The binder covers a surface made of an N-terminal strand, the helix that follows it and a second helical stretch of the target, the NAD-binding domain of an NADP-dependent 3-hydroxyisobutyrate dehydrogenase from an unclassified Candidatus Kentron. Every structure and outcome here is computed, and nothing was measured.

Target sequence: MYKAIANEIIYTGSPFSAVAAKLLINLLWFINAASIGEALAIGVKSGIDLPTLRKVIINSCGNSWVAEHDISSIYNGHYDPSFTMKLCCKDLGLIQELSEGLNVPIEMGALAEQIFKRARDIYGEDSPELSIVKHIEEVTSIKLTLDTNA

Starting binder, a 92-residue minibinder: MEKLVELIEELMKEEGYDEIIDVLIIKAKEEGEDTYIIAFESIINGEFFALVLNEDNIELYLYKVDISKRSYELISEFDKDDAEEVLDLLNS

Computed backbone of the complex, before any changes:
Amino acid sequence: MYKAIANEIIYTGSPFSAVAAKLLINLLWFINAASIGEALAIGVKSGIDLPTLRKVIINSCGNSWVAEHDISSIYNGHYDPSFTMKLCCKDLGLIQELSEGLNVPIEMGALAEQIFKRARDIYGEDSPELSIVKHIEEVTSIKLTLDTNA
Amino acid sequence: MEKLVELIEELMKEEGYDEIIDVLIIKAKEEGEDTYIIAFESIINGEFFALVLNEDNIELYLYKVDISKRSYELISEFDKDDAEEVLDLLNS
């Protein structure tokens, strides 16, 4: 079960604003996860070993929460199944509705939604959210997992 | 955090909902008044909720949030014993 990122923030808000913030955090997670998958694939094909590639990313301006916390899950091949593709696609769809209602155009979110919908259609609604990286491995014929005895 | 999630799931079950996921805790402060807002989603239906705990008077409210309408609706007010138990877990 994917548990909260617990934050302590001094702010006045409503129940709506709190849920909107949760959706925005997830939007960034979805975009970062998709882009990290692509970066890892390019890095591997460029001859960079996986441990070095992670170190370069997390010690640079390319760092993010996803880089620090989810690259290790990708390398272990153990995707947390608690947050499913169904939920990813639902959140991305609601983010699109919210942006339209607020007149804030989104482009990265729209592309992320396409990526997640494709993974949902290939791997099923109940597949873990990081399955988008599995798709990258398959279409590029690379491996983003470390040998467990390495 | 696990105990807090378990307590929230018990409270949600009393209101007829299922297990929760993707919990975000926000501590809000305005002019010396402290409030916790706990945003989360139900697993089966994907509905959005917020628990609002006013720390000063120990009140705990459950809201259902509609993102499409940009609105929220009060569903329940829990008793003070439940509110204090949630507060104790938030502070532990």
């Amino acid at each position: 079960m994917y548990k909260a990122i617990a934050n302590e923030i001094i702010y006045t808000g409503s129940p709506f604003s709190a849920v909107a913030a949760k959706l925005l955090i997830n939007l960034l997670w979805f975009i970062n996860a998709a882009s990290i998958g692509e970066a890892l694939a390019i890095g591997v094909k460029s001859g960079i070993d996986l441990p070095t590639l992670r170190k370069v990313i997390i010690n640079s301006c390319g760092n993010s929460w996803v880089a620090e916390h989810d690259i290790s899950s990708i390398y272990n091949g153990h995707y947390d199944p608690s947050f499913t593709m169904k939920l990813c696609c639902k959140d991305l769809g609601l983010i699109q509705e919210l942006s339209e209602g607020l007149n804030v155009p989104i482009e990265m979110g729209a592309l992320a939604e396409q990526i997640f919908k494709r993974a949902r259609d290939i791997y099923g609604e109940d597949s873990p959210e990081l399955s988008i990286v599995k798709h990258i491995e398959e279409v590029t014929s690379i491996k983003l997992t470390l040998d467990t005895n390495a | 955090m696990e105990k807090l999630v378990e307590l929230i799931e018990e409270l949600m079950k009393e209101e007829g909902y299922d297990e929760i996921i993707d919990v975000l805790i926000i501590k809000a402060k305005e002019e010396g008044e402290d409030t916790y807002i706990i945003a989360f989603e139900s697993i089966i239906n994907g509905e959005f909720f917020a628990l609002v705990l006013n720390e000063d008077n120990i009140e705990l409210y459950l809201y259902k949030v509609d993102i499409s309408k940009r609105s929220y609706e009060l569903i329940s007010e829990f008793d003070k014993d439940d509110a204090e138990e949630v507060l104790d877990l938030l502070n532990s």

The binder lays its five-stranded sheet across this surface. The target offers a nonpolar patch (Pro15, Phe16, Ala18, Val19, Leu23, Leu94 and Leu98) beside a polar cluster (Lys22, Asn26, Lys90 and Asp91). Each mutant is made from, and compared with, the baseline, meaning the best design up to that point.

The mutant combining Ile21Met and Tyr63Gly ranks worse than the starting design. Binder loop residue Ile21 rests on target Ser82, Phe83 and Leu87, whereas methionine meets target Tyr2 instead. Glycine in strand 4 gives up the tyrosine's contact with target Pro15. Either loss could be responsible.

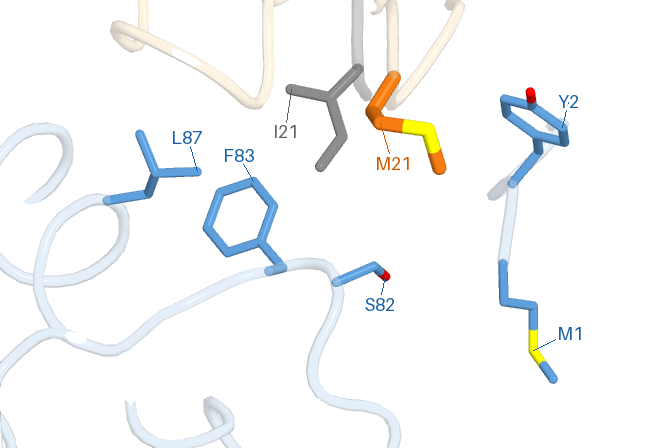
Ile21Met near target Tyr2, Ser82, Phe83 and Leu87, with the old side chain gray, the new one orange and target residues blue. These views use one predicted model apiece and draw its polar contacts as dashes; a bond that most other predictions lack is treated as absent in the text.

With Lys27Gln and Asp34Asn, the modelled interaction gets stronger. Position 27, in strand 1, trades a salt bridge to target Glu8 for a glancing contact with target Ala6, while position 34 has no steady partner in either form. Binder Glu41 gains contacts with target Asn26 and Phe83, but binder Ile21 loses its packing. The cause of the gain is unclear, and both edits enter the baseline.

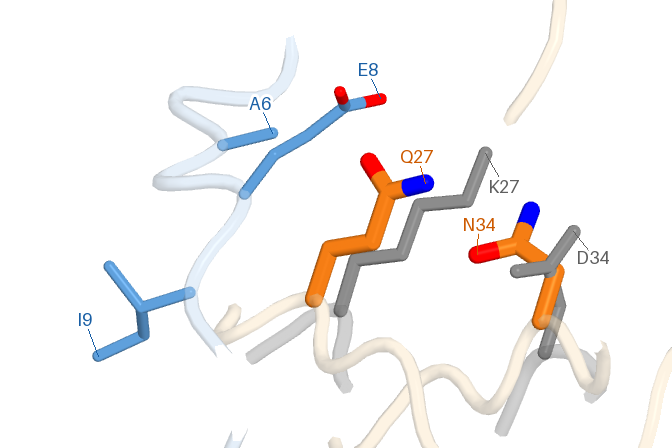
Lys27Gln and Asp34Asn, with target Ala6, Glu8 and Ile9.

Asp22Ser, Lys29Ile and Glu30Phe together are predicted to be helpful. Serine in the loop replaces a salt bridge to target Lys22 with a hydrogen bond. In strand 1, residues 29 and 30 previously only skim the target. Now Ile29 forms backbone hydrogen bonds with target Tyr11 and Gly13, and Phe30 lies on target Ser14 and Pro15. Isoleucine favors strand geometry and aromatic rings pack well on proline, which may explain the result. All three edits are carried forward.

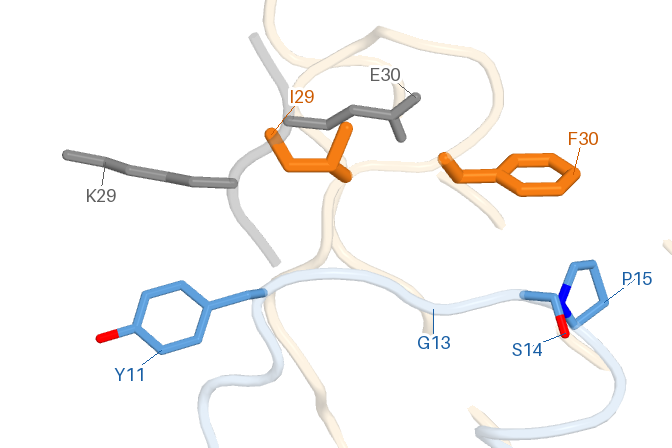
Lys29Ile and Glu30Phe with target Tyr11, Gly13, Ser14 and Pro15, the old binder laid onto the new pose.

The combination of Ile43Val, Asp56Glu and Arg70Met is inferior by the score. Loop position 43 stays at the fringe of the interface, and loop position 56 stays off it. Methionine in strand 5 keeps the arginine's packing on target Phe16, Leu98 and Leu102 and adds Gly101. These contacts offer no clear reason for the decline.

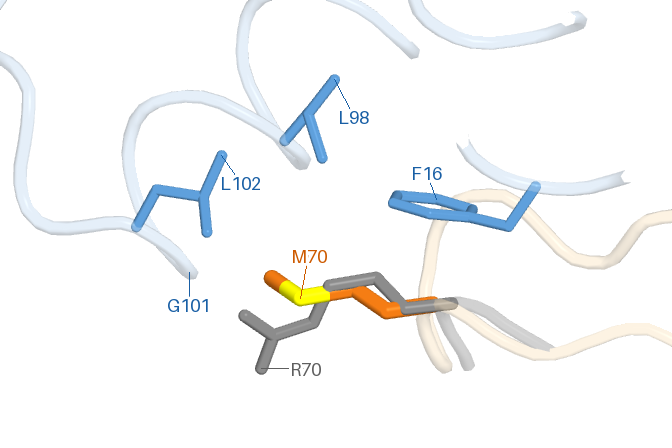
Arg70Met with target Phe16, Leu98, Gly101 and Leu102.

Pairing Asp56Glu with Ser92Gln weakens the modelled interaction. Neither loop position contacts the target steadily before or after, so any effect is presumably indirect.

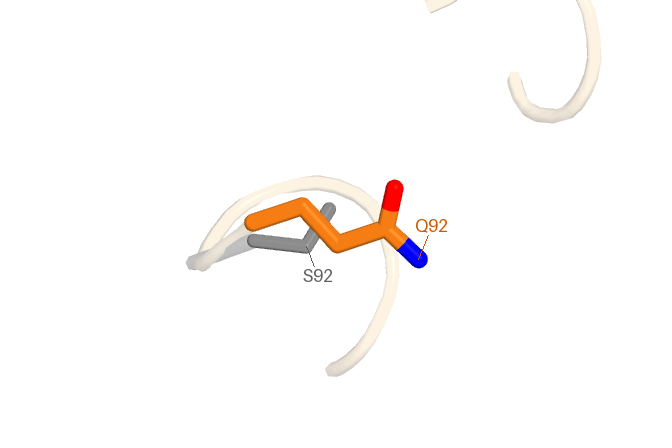
Ser92Gln, with no target residue close enough to be drawn.

Phe49Trp, Arg70Met and Tyr72Glu are jointly predicted to be harmless, ranking about level with the baseline, which is retained. Either ring at position 49, in strand 3, only grazes target Val19, and Met70 again covers target Phe16, Leu98, Gly101 and Leu102. In strand 5, Glu72 keeps the tyrosine's contact with target Pro15 but exchanges that with Ser14 for a hydrogen bond to the Phe16 backbone.

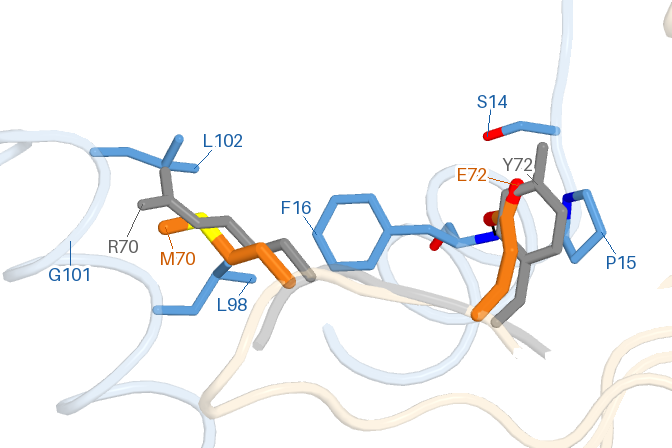
Arg70Met and Tyr72Glu with target Ser14, Pro15, Phe16, Leu98, Gly101 and Leu102.

Leu24Phe ranks worse. This strand 1 leucine sits on target Ala21, Lys22 and Ile25, and phenylalanine keeps those partners while also reaching Ala4 and Ala6. The ring may fit less comfortably between the target's strand and helix, although the added contacts do not show this.

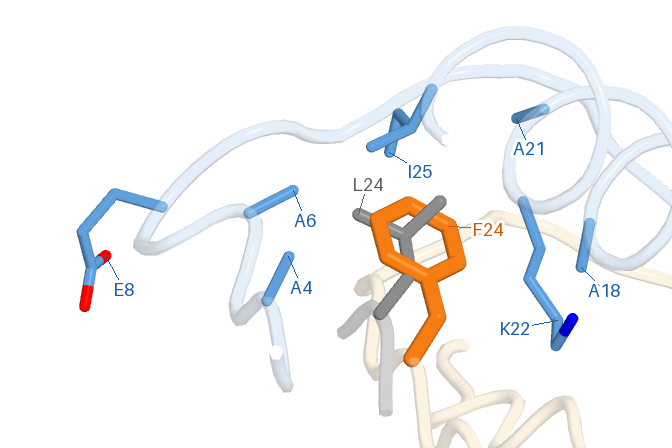
Leu24Phe with target Ala4, Ala6, Ala21, Lys22 and Ile25.

On its own, Tyr72Glu is predicted to be harmful. Glutamate again bonds to the backbone of target Phe16, but that apparently fails to repay the loss of a ring over target Ser14 and Pro15. The earlier level result suggests that Phe49Trp, Arg70Met or both offset this cost.

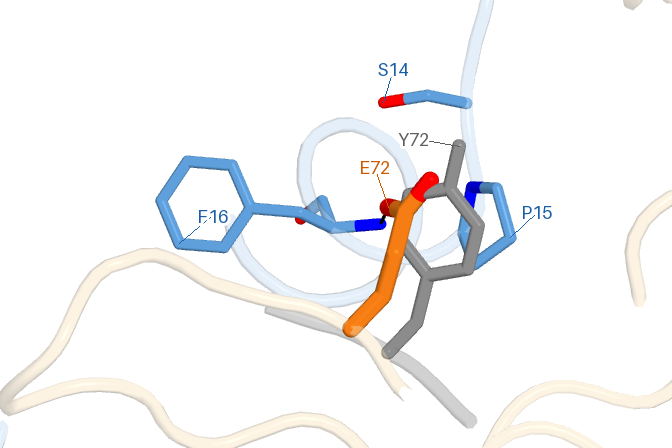
Tyr72Glu with target Ser14, Pro15 and Phe16.

Under Glu41Tyr, the modelled interaction gets much weaker. The strand 2 glutamate lies near the like charge of target Asp91. Tyrosine removes that repulsion, packs on target Lys22, Phe83 and Asp91, and hydrogen-bonds to Asn26 and Asp91. These contacts look favorable and leave the drop unexplained, though an acid may simply suit the nearby target lysines better.

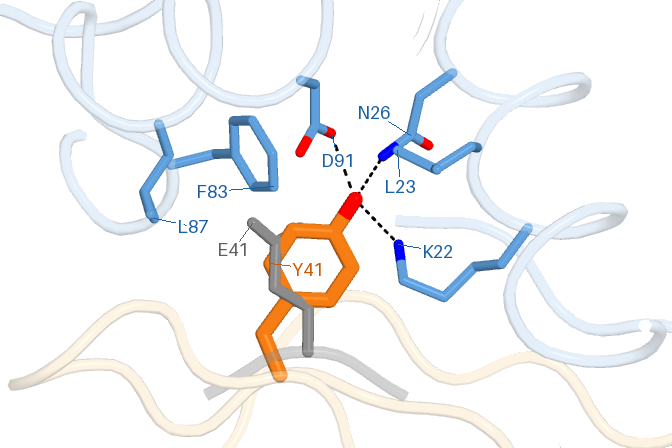
Glu41Tyr with target Lys22, Asn26, Phe83 and Asp91.

The mutant bearing Ser22Ile and Ile37Gln ranks far worse. Isoleucine at 22 cannot keep the serine's hydrogen bond to target Lys22 and merely brushes target Met1. Glutamine in strand 2 stays on target Ala18, but swaps packing on Ser14 for a hydrogen bond to the Gly13 backbone. Both edits reverse the polarity of a contact residue, and their shares cannot be separated.

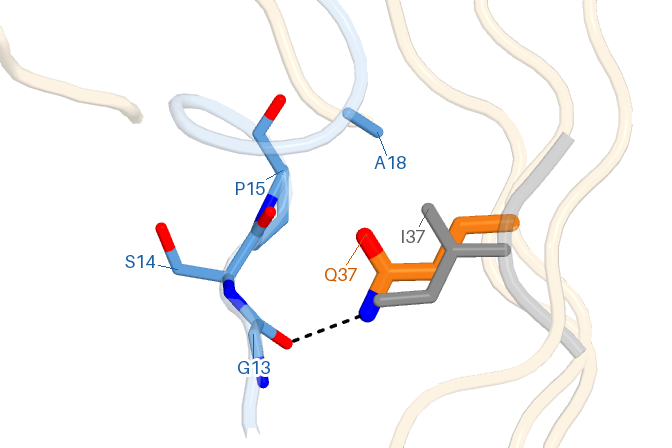
Ile37Gln with target Gly13, Ser14, Pro15 and Ala18.

Glu9Gln with Ile25Arg is inferior by the score. Position 9, in the binder's first helix, remains away from the target. In strand 1, Ile25 lightly touches target Ile5 and Ala6, whereas arginine reaches target Phe83 and forms a salt bridge with Glu129. The pose shifts, and binder Ile21 and Leu24 lose packing, which may outweigh the new bridge.

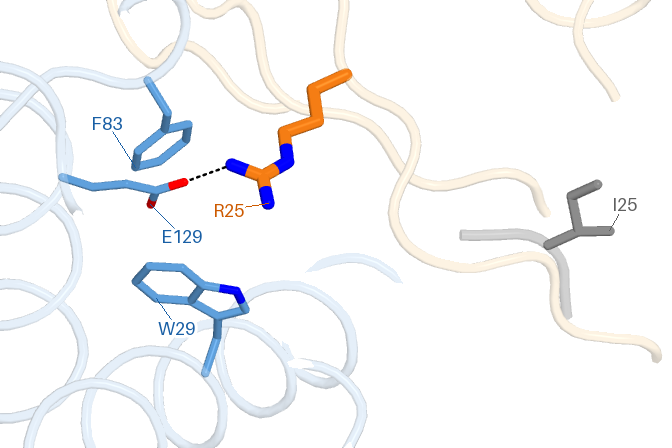
Ile25Arg with target Trp29, Phe83 and Glu129, the old binder laid onto the new pose.

Val65Phe is predicted to be very harmful. Both residues pack from strand 4 onto target Pro15, Phe16 and Val19. With the ring present, however, binder Ile29, Ile37 and Ala39 lose contacts with target Gly13, Ser14 and Ala18, respectively. The extra bulk probably props the sheet away from the helix.

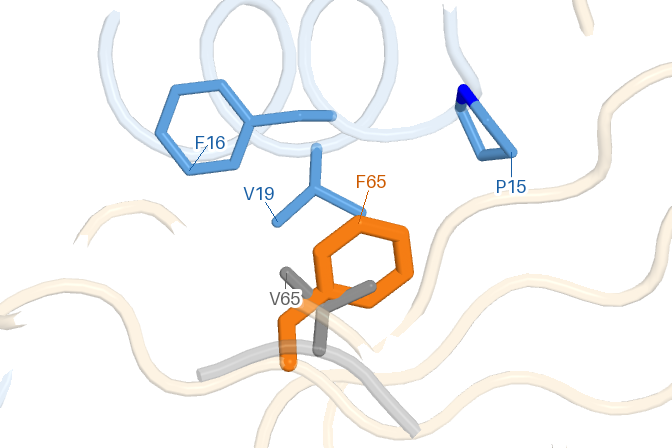
Val65Phe with target Pro15, Phe16 and Val19.

Ile21Phe makes the modelled interaction weaker. The isoleucine packs on target Phe83, while phenylalanine leaves it and scarcely reaches target Tyr2. Binder Ile29 also loses its backbone bond to target Gly13. Methionine moved toward Tyr2 as well, suggesting that longer side chains fit poorly beside Phe83.

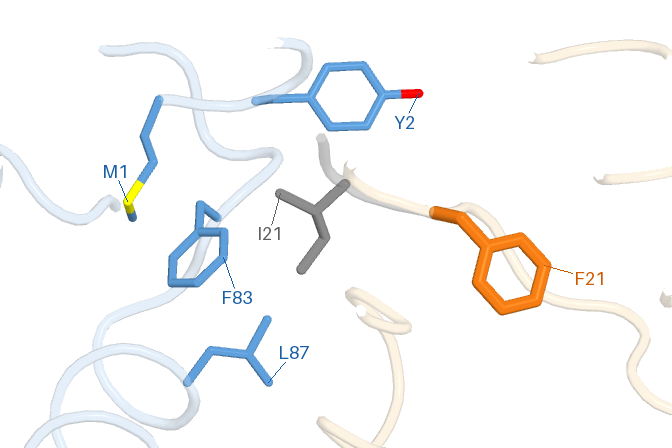
Ile21Phe with target Met1, Tyr2, Phe83 and Leu87.

Phe48Gln is superior by the score. The strand 3 phenylalanine packs on target Val19, Leu23 and Leu94. Glutamine retains Val19 and Leu94 and hydrogen-bonds to target Lys22, while binder Glu41 gains a salt bridge to that lysine and binder Ser22 a hydrogen bond to target Asn26. Where the nonpolar patch meets the polar cluster, a short carbon chain ending in an amide plausibly serves both. The edit joins the baseline.

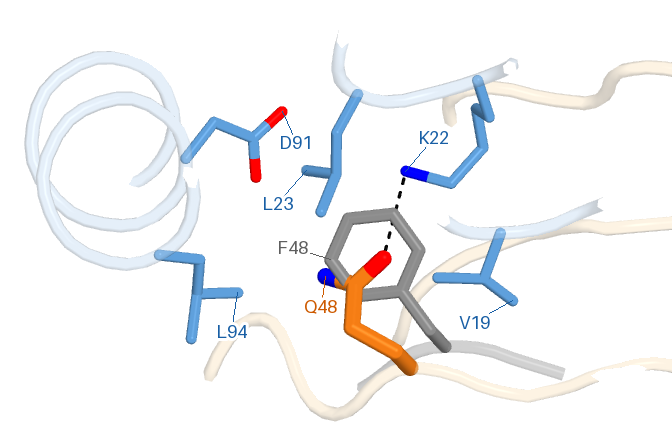
Phe48Gln with target Val19, Lys22, Leu23, Asp91 and Leu94.

Ile21Val, Ser22Leu and Gln48Met together rank far worse. Valine keeps target Phe83 but loses Ser82, and leucine packs on Phe83 in place of the serine's bond to target Asn26. Methionine regains target Leu23 but gives up the bond to Lys22. Losing these polar links is a likely cause, though no single edit can be blamed.

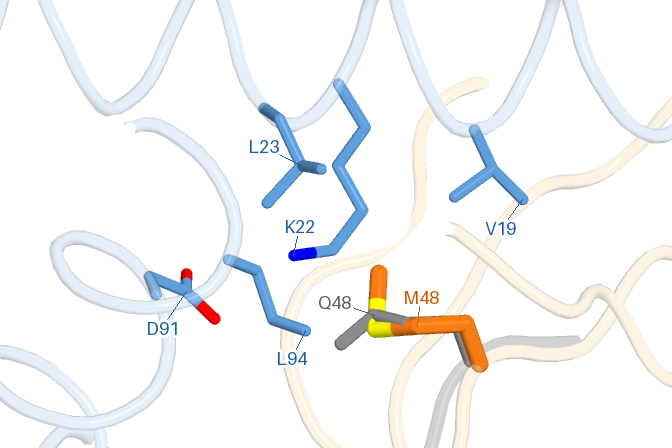
Gln48Met with target Val19, Lys22, Leu23, Asp91 and Leu94.

With Val23Tyr, Asn45Tyr and Ile67Ser, the modelled interaction weakens sharply. Tyr23 in strand 1 loses the valine's faint contact with target Lys3 and Ala4, and loop position 45 remains marginal to target Lys90. Loop residue Ile67 packs against target Phe16, Leu23, Leu94 and Leu98, which the small, polar serine hardly reaches. Binder Gln48 also loses its bond to target Lys22. The poorly filled pocket is the most evident suspect.

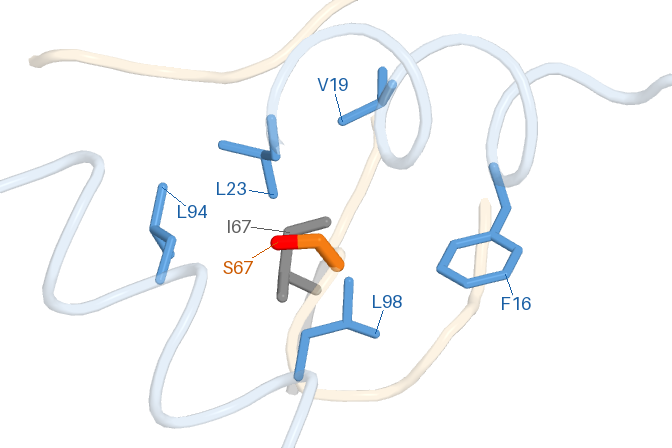
Ile67Ser with target Phe16, Val19, Leu23, Leu94 and Leu98.

The set Ile26Phe, Glu41Arg and Tyr63Asp is far inferior by the score. In strand 1, position 26 stays on target Ala18 but exchanges Ile10 for Ala21. Arg41 forms a salt bridge with target Asp91 at the expense of the one with Lys22, and Asp63 puts a charge in place of a ring against target Pro15. Binder Ser22 also loses its bond to target Asn26. Any of the three edits may contribute.

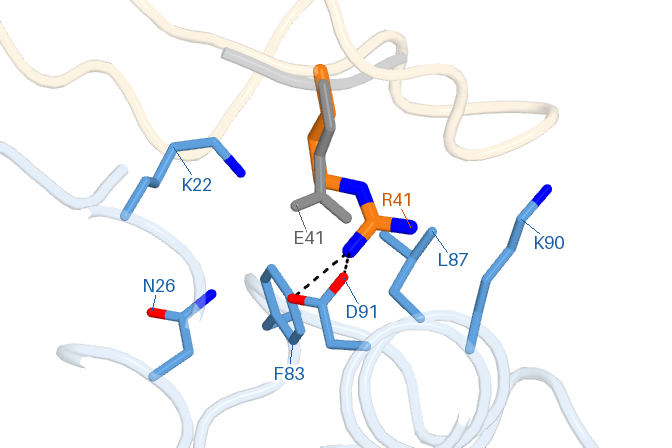
Glu41Arg with target Lys22, Asn26, Phe83, Leu87, Lys90 and Asp91.

The best design overall carries Asp22Ser, Lys27Gln, Lys29Ile, Glu30Phe, Asp34Asn and Phe48Gln. It ranks far better than the start, and its interface is predicted with confidence.

Final sequence: MEKLVELIEELMKEEGYDEIISVLIIQAIFEGENTYIIAFESIINGEQFALVLNEDNIELYLYKVDISKRSYELISEFDKDDAEEVLDLLNS

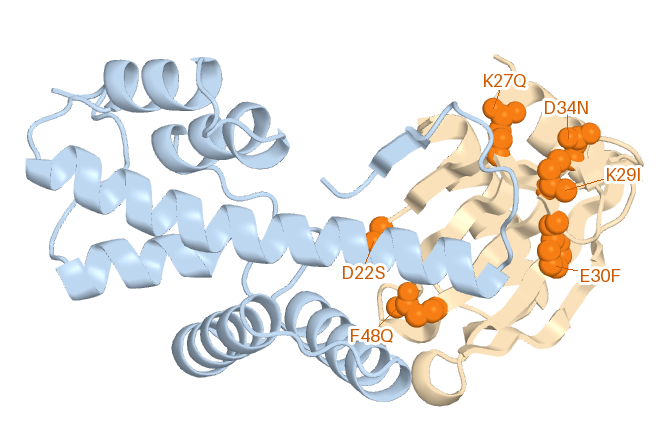
The whole final complex, with the target pale blue, the binder pale orange and side chains that differ from the start as orange spheres.

The predictions favor a binder whose first strand pairs, through the backbone of residues 27 and 29, with target Ile10, Tyr11 and Gly13. They favor compact aliphatic side chains against the target: Val65 on Pro15, Phe16 and Val19, Leu24 on Ala21 and Ile25, and Ile21 on Phe83. Phenylalanine ranks worse at each of these positions, especially 65. Aromatic rings appear better placed around target Pro15, at binder positions 30, 63 and 72, although only 72 is tested alone. Combined edits also suggest keeping isoleucine at 37, on target Ala18, and at 67, in the pocket beside target Phe16.

Around target Lys22 and Asn26, the predictions prefer polar partners, namely Gln48, Glu41 and, less certainly, Ser22. They disfavor aromatic bulk at 41 and 48 and give no support to nonpolar residues at 22, or to added contacts that come at the cost of existing packing.